Client: How can a nanobody grip a surface where hydrophobic side chains lie among acidic and basic ones? The target is a DUF5076 domain-containing protein from Nitrobacteraceae.

Its sequence: MSIFKGTRSIDGVRVTVDGQPLDHVLHIRTYGSGFFEWSYEGDEPMQLSLAILNEYYGDQQKALSMTERFMKEIVANFDNDWVMTSEDIRTALLQMHPISTDASVR

The starting nanobody: QVQLVESGGGLVQAGGSLRLSCAASGFTFSKGLMAWYRQAPGKQRELVALMYPDGPIGHADFVKGRFTISRGNAKNTVYLQMNSLSVEDTAVYYCATYLRTERYRFLEYWGQGTQVTVSS

Structure prediction before any mutation:
Amino acid sequence: MSIFKGTRSIDGVRVTVDGQPLDHVLHIRTYGSGFFEWSYEGDEPMQLSLAILNEYYGDQQKALSMTERFMKEIVANFDNDWVMTSEDIRTALLQMHPISTDASVR
Amino acid sequence: QVQLVESGGGLVQAGGSLRLSCAASGFTFSKGLMAWYRQAPGKQRELVALMYPDGPIGHADFVKGRFTISRGNAKNTVYLQMNSLSVEDTAVYYCATYLRTERYRFLEYWGQGTQVTVSS
């Protein structure tokens, strides 16, 4: 269970998981500059999406498979400052690939 | 206004235990995501434990079962039970709450911190 947080300031951007700098995971894949950005579609938002999903899944292939959709639907729509919990990520991913069981309850 | 007041810090010998308390006011306690962070000198603040409003908890890997977050609902208080303390646990411990305002936005509130010092 984790808290992901991004902030934008005059000194640049900062992204943390549980208060620690989020690993850019350049060894898995590097998009563009490998820097983190958000609030638009592009390579740097792709890098942020991969880093978040790798931390969430703990599985490089699963993270890679969802990176572009997560970028377009979530990261590209962030405000300057944002927070996502592991539960927020789970909910967002379910809405991209809804599982049809028990959805009839609500 | 939201207030978080930590207490229970102090000096303890290695191998000892402390229980930290965080008295919370100014918000609906059951709706707060409650967390304990710590910051050692020269280090960045790091998450120790968290508790979601609906009860699920998590802890940092370095805790390794030594610390337990809990809440006393009748007292609007969050606890951190710390056992088997070592010198590496010496830090200022902060209580924090995250109050959701929108889908991916929270208001963050922090206590002033309580010092924990573990002597060898």

Consultant: It has to cover the greasy parts while leaving each charge either water or a partner. Every structure and outcome here is computed, and none is measured. Numbering runs sequentially along each chain, with no antibody scheme.

At the start, the binder's framework residues Gln44, Arg45 and Leu47 hydrogen-bond to target Arg14, Gln20 and Asp18, respectively. CDR2 meets the target's N-terminus, Thr85 and Glu87. CDR3 lies along the target strand around Val83 and forms salt bridges to target Lys5 and Asp88.

Client: What does Tyr52 to Leu do, in the binder's CDR2?

Consultant: It is predicted to impair binding. The tyrosine rests against target Met1, Thr85 and Glu87, whereas the leucine variant cannot be placed reliably on the target. This particular design may depend on the ring's broad surface, and Tyr52 stays.

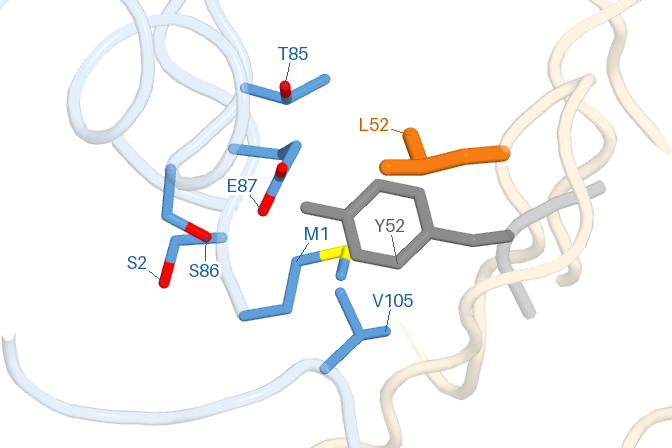
Tyr52 to Leu, with the old side chain gray, the new one orange, and target residues including Met1, Thr85 and Glu87 blue. Here and below, any dashes link polar atoms that lie close in one sampled model; the discussion ignores those that don't recur across predictions.

Client: And Ile57 to Thr in CDR2, together with Arg105 to Val in CDR3?

Consultant: That design is predicted to bind far more tightly, and it becomes the running best. Ile57 only grazes target Met1, and threonine makes no consistent contact. Arg105 brushes target Asp79 and Val83, while valine settles against Asp79. Binder Gln44 also gains a backbone hydrogen bond to target Gln20. A compact, beta-branched residue may help CDR3 lie along the target strand, but neither replacement can take the credit alone.

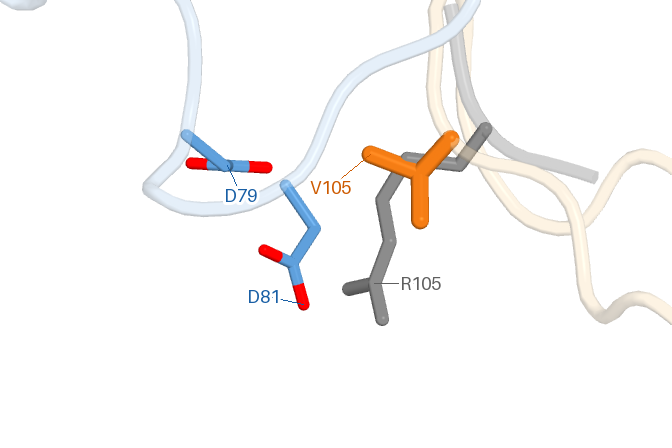
Arg105 to Val, beside target Asp79 and Asp81.

Client: What about Tyr52 to Leu paired with Gly58 to Arg, both in CDR2?

Consultant: The pair is expected to hurt badly. In the running best, Tyr52 lies against target Thr85 and Glu87, and Gly58 just reaches Met1. The variant has no dependable placement. Arginine could crowd the site or restrict a backbone that glycine leaves free, but its effect cannot be separated from the leucine's.

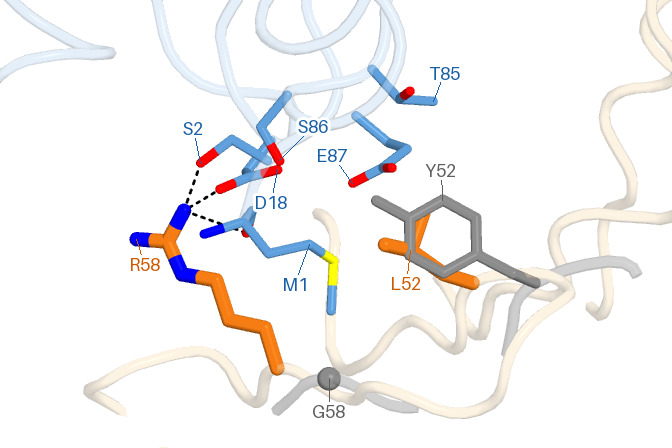
Tyr52 to Leu and Gly58 to Arg, with target Met1, Asp18, Thr85 and Glu87.

Client: How does Glu102 to Arg fare, in CDR3?

Consultant: The variant is predicted to bind more weakly, so it is set aside. Glutamate sits near the like charge of target Asp79, and arginine turns that into a salt bridge. This looks favorable, so the contacts do not explain the result. In general, a salt bridge can gain little when both partners are already well hydrated.

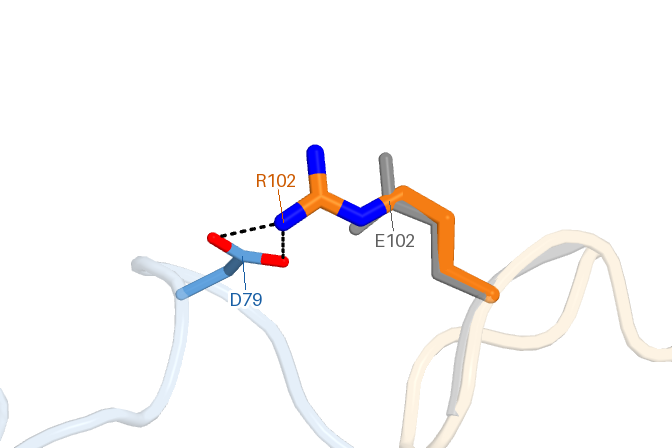
Glu102 to Arg, near target Asp79.

Client: What happens with His59 to Tyr, in CDR2?

Consultant: It is predicted to impair binding greatly, and histidine stays. Neither side chain keeps a consistent contact with the target. An indirect effect on the binder's own shape is possible, but the interface offers no explanation.

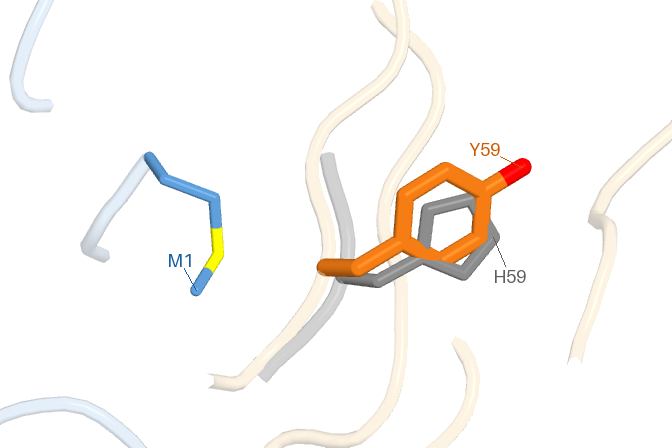
His59 to Tyr, with target Met1.

Client: And Leu50 to Ile, also in CDR2?

Consultant: That replacement is expected to hurt, so leucine remains. Both isomers sit against target Met1 and Ile3. Isoleucine branches closer to the backbone and may fit this hydrophobic patch less comfortably, although the unchanged partners leave that an inference.

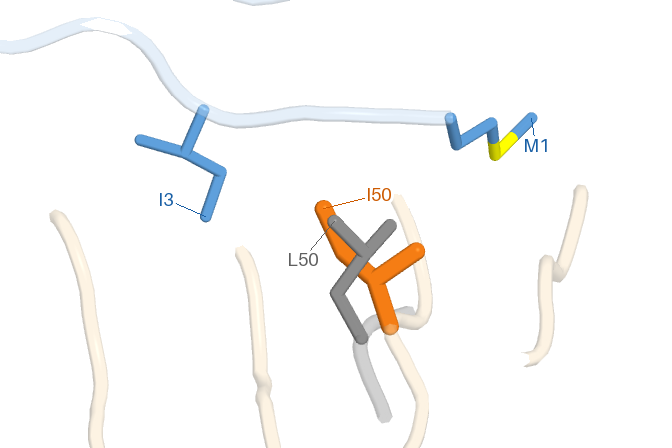
Leu50 to Ile, beside target Met1 and Ile3.

Client: What does Val105 to Tyr do, in CDR3?

Consultant: Much weaker binding is predicted, and valine is kept. Valine lies against target Asp79, while the tyrosine variant has no trustworthy bound position. Since the long arginine also makes only glancing contact from here, the position may suit a small side chain.

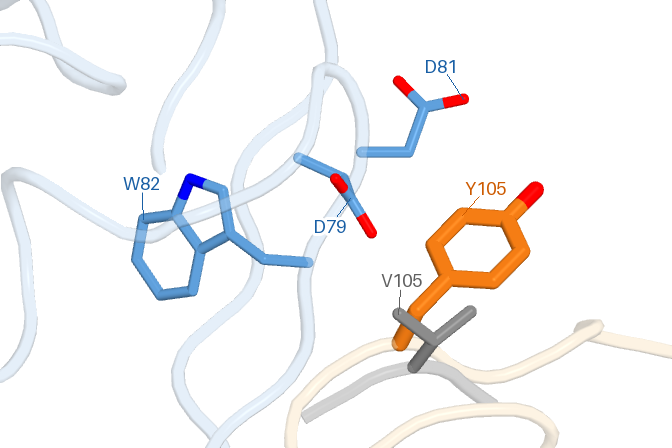
Val105 to Tyr, with target Asp79, Asp81 and Trp82.

Client: How about Glu102 to Trp, in the same loop?

Consultant: This is predicted to improve binding, and Trp102 joins the running best. The negative charge beside target Asp79 disappears, though tryptophan only skims that residue, and binder Arg103 loses a hydrogen bond to target Gln95. Relief of repulsion cannot be the whole reason, because arginine removes it too. Perhaps a neutral aromatic suits the loop better than either charge.

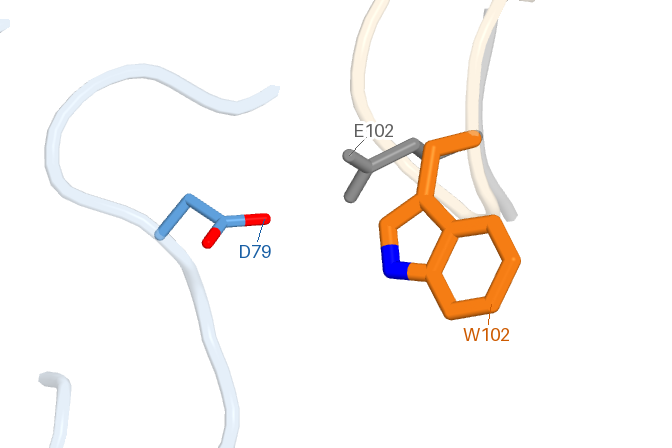
Glu102 to Trp, near target Asp79.

Client: What does Tyr52 to Leu do in this design's CDR2?

Consultant: Here it is expected to help, and it is carried forward. Tyrosine contacts target Thr85 and Glu87 and hydrogen-bonds to the Glu87 backbone. Leucine gives up that bond, keeps both neighbors and adds Met1, a good hydrophobic match. Binder Leu47 loses contact with target Met1, and binder Glu108 lies less closely against target Lys5.

The same replacement is predicted to impair binding in the starting design, which lacks Thr57, Trp102 and Val105. Its value therefore seems to depend on the rest of the binder.

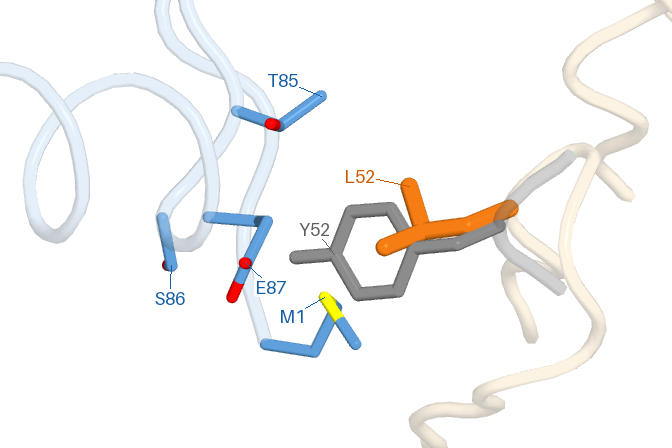
Tyr52 to Leu, among target Met1, Thr85, Ser86 and Glu87.

Client: And Tyr104 to Glu, in CDR3?

Consultant: The variant is predicted to bind far more weakly. Tyr104 nestles against target Ile74, Phe78, Met84 and Asp88, and its backbone hydrogen-bonds to that of Val83. With glutamate, the binder's placement becomes uncertain. A carboxylate is probably ill suited to a largely hydrophobic patch with an acid at its edge.

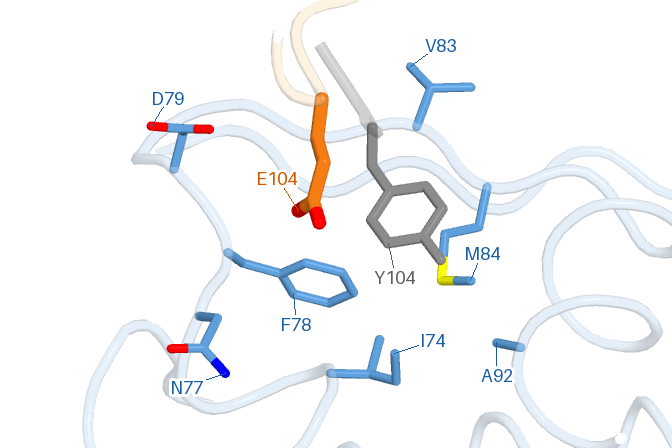
Tyr104 to Glu, overlaid on the earlier design's pose, with target Ile74, Phe78, Val83 and Met84.

Client: What about Phe106 to Glu, further along CDR3?

Consultant: It is expected to hurt severely. Phenylalanine covers target Val83, whereas glutamate finds no lasting partner. Other contacts shift: binder Arg100 reaches target Val83, and binder Trp102 reaches target Ile74 and Asn77. Meanwhile, binder Tyr104 leaves target Ile74 and Phe78, and binder Gln44 loses its hydrogen bond to target Arg14. The phenyl ring may help seat the whole loop.

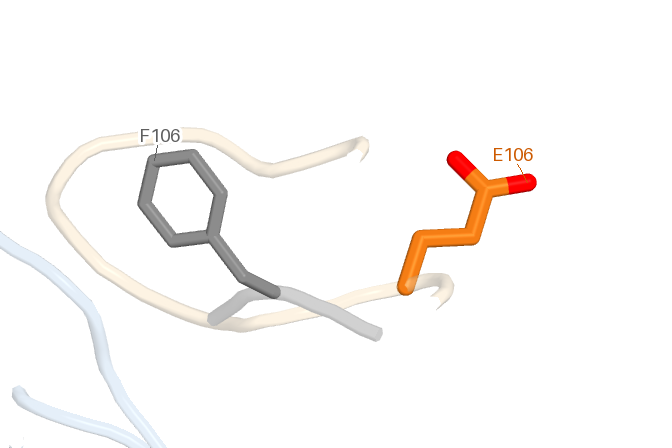
Phe106 to Glu, with the old binder overlaid on the new pose and no target residue near enough to draw.

Client: How does Tyr104 to Arg fare in the binder?

Consultant: It is predicted to impair binding sharply. Arginine holds neither the tyrosine's side-chain contacts nor its backbone bond to target Val83, and binder Gln44 again lets go of target Arg14. With both charges disfavored, the patch around target Ile74, Phe78 and Met84 appears to prefer a neutral partner, despite nearby Asp88.

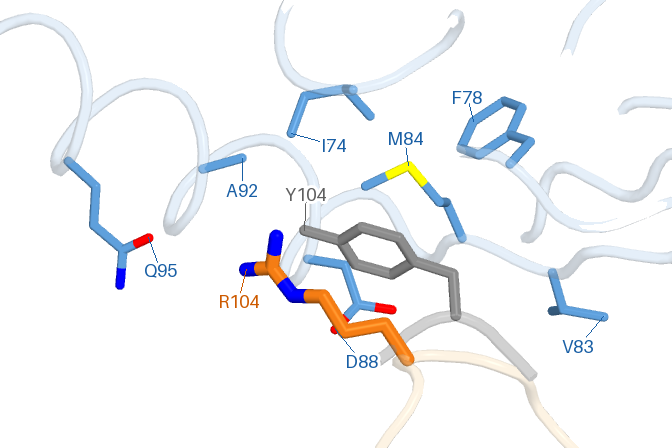
Tyr104 to Arg, with target Ile74, Phe78, Met84 and Asp88.

Client: And Thr57 to Met in CDR2, with Arg100 to Leu in CDR3?

Consultant: Together they are expected to hurt a great deal, and neither is kept. Thr57 has only a glancing contact with target Met1, while Arg100 forms a salt bridge with target Asp88. The variant cannot be positioned with confidence. Leucine cannot supply that bridge, which is a plausible cause, but this trial does not isolate it.

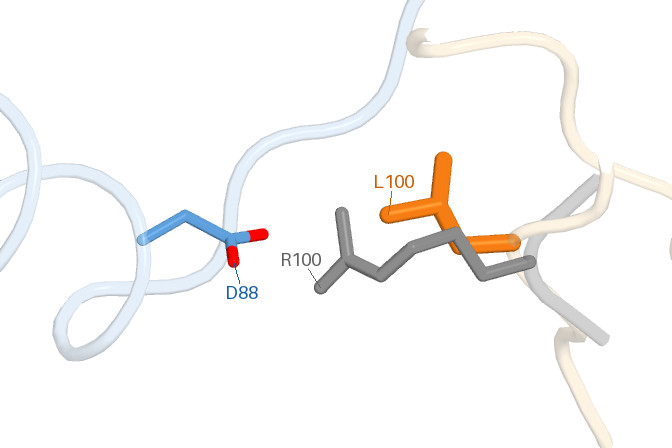
Arg100 to Leu, overlaid on the earlier design's pose, beside target Asp88.

Client: What happens with Leu50 to Ala in CDR2 and Tyr104 to Trp in CDR3?

Consultant: That design is predicted to bind much more weakly. Alanine scarcely reaches target Met1 and Ile3, which leucine covers, and binder Tyr98 also loses Ile3. Tryptophan retains target Ile74, Phe78 and Met84 and the backbone bond to Val83, but loses Asp88. Thinner coverage of the target's N-terminus, the larger ring, or both could be responsible.

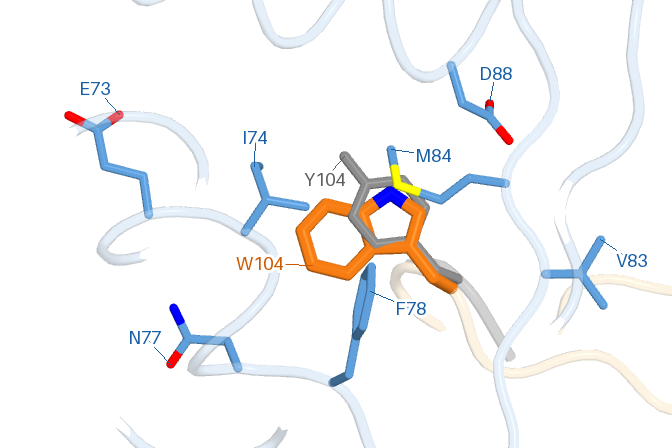
Tyr104 to Trp, with target Ile74, Phe78, Met84 and Asp88.

Client: What about Trp102 to Glu with Tyr104 to Trp, both in CDR3?

Consultant: This pair is predicted to impair binding heavily. Trp102's light touch on target Asp79 and Tyr104's seat on the hydrophobic patch give way to an uncertain placement. Glutamate is already the less favored residue at 102, so the share owed to Trp104 remains unknown.

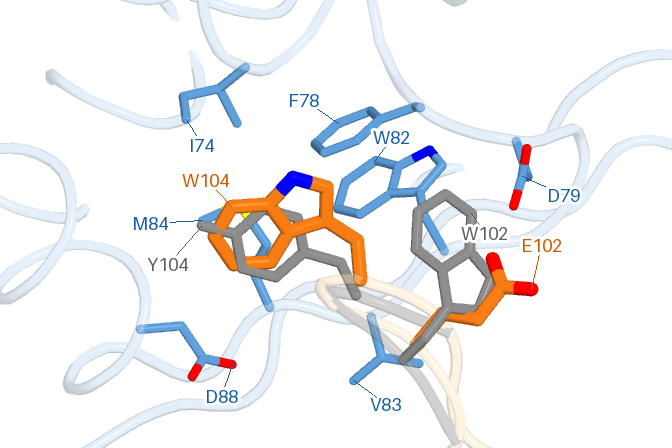
Trp102 to Glu and Tyr104 to Trp, with target Ile74, Phe78, Asp79 and Met84.

Client: And Phe106 to Ile, in the same loop?

Consultant: Far weaker binding is predicted, leaving the running best unchanged. Phenylalanine rests on target Val83, but the isoleucine variant yields no reliable complex. Taken with the glutamate trial, this suggests that hydrophobicity alone is insufficient and that the ring's size or flatness matters.

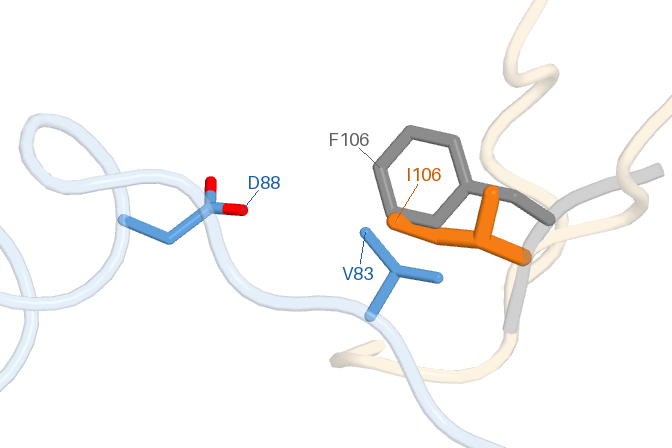
Phe106 to Ile, with target Val83 and Asp88.

Client: Which design ranks highest overall?

Consultant: The one carrying Tyr52 to Leu, Ile57 to Thr, Glu102 to Trp and Arg105 to Val. It is predicted to bind far more tightly than the start, and its interface is modelled with confidence.

Its sequence: QVQLVESGGGLVQAGGSLRLSCAASGFTFSKGLMAWYRQAPGKQRELVALMLPDGPTGHADFVKGRFTISRGNAKNTVYLQMNSLSVEDTAVYYCATYLRTWRYVFLEYWGQGTQVTVSS

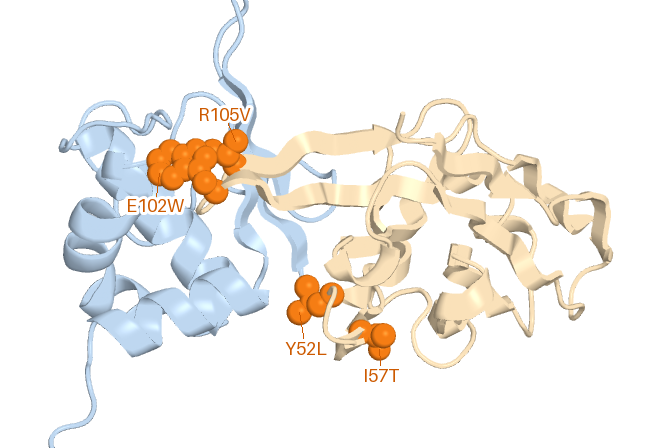
The whole final complex, with the target pale blue, the binder pale orange, and side chains that differ from the start as orange spheres.

Client: So what does this target want from a binder?

Consultant: The predictions favor a CDR3 with Tyr104 on target Ile74, Phe78 and Met84, Phe106 on target Val83, and Tyr98 on target Ile3 and Val83. Near target Asp79, they favor a compact valine at 105 and a neutral tryptophan at 102. In CDR2, they prefer Leu50 over target Met1 and Ile3, and Leu52 once the other retained replacements are present.

Polar contacts surround these: binder Arg100 and Glu108 pair with target Asp88 and Lys5, while framework Gln44, Arg45 and Leu47 supply hydrogen bonds.

The predictions argue against either charge at 104, glutamate or isoleucine at 106, a bulky residue at 105, isoleucine at 50 and tyrosine at 59. They also disfavor arginine at 102, even though it makes a salt bridge.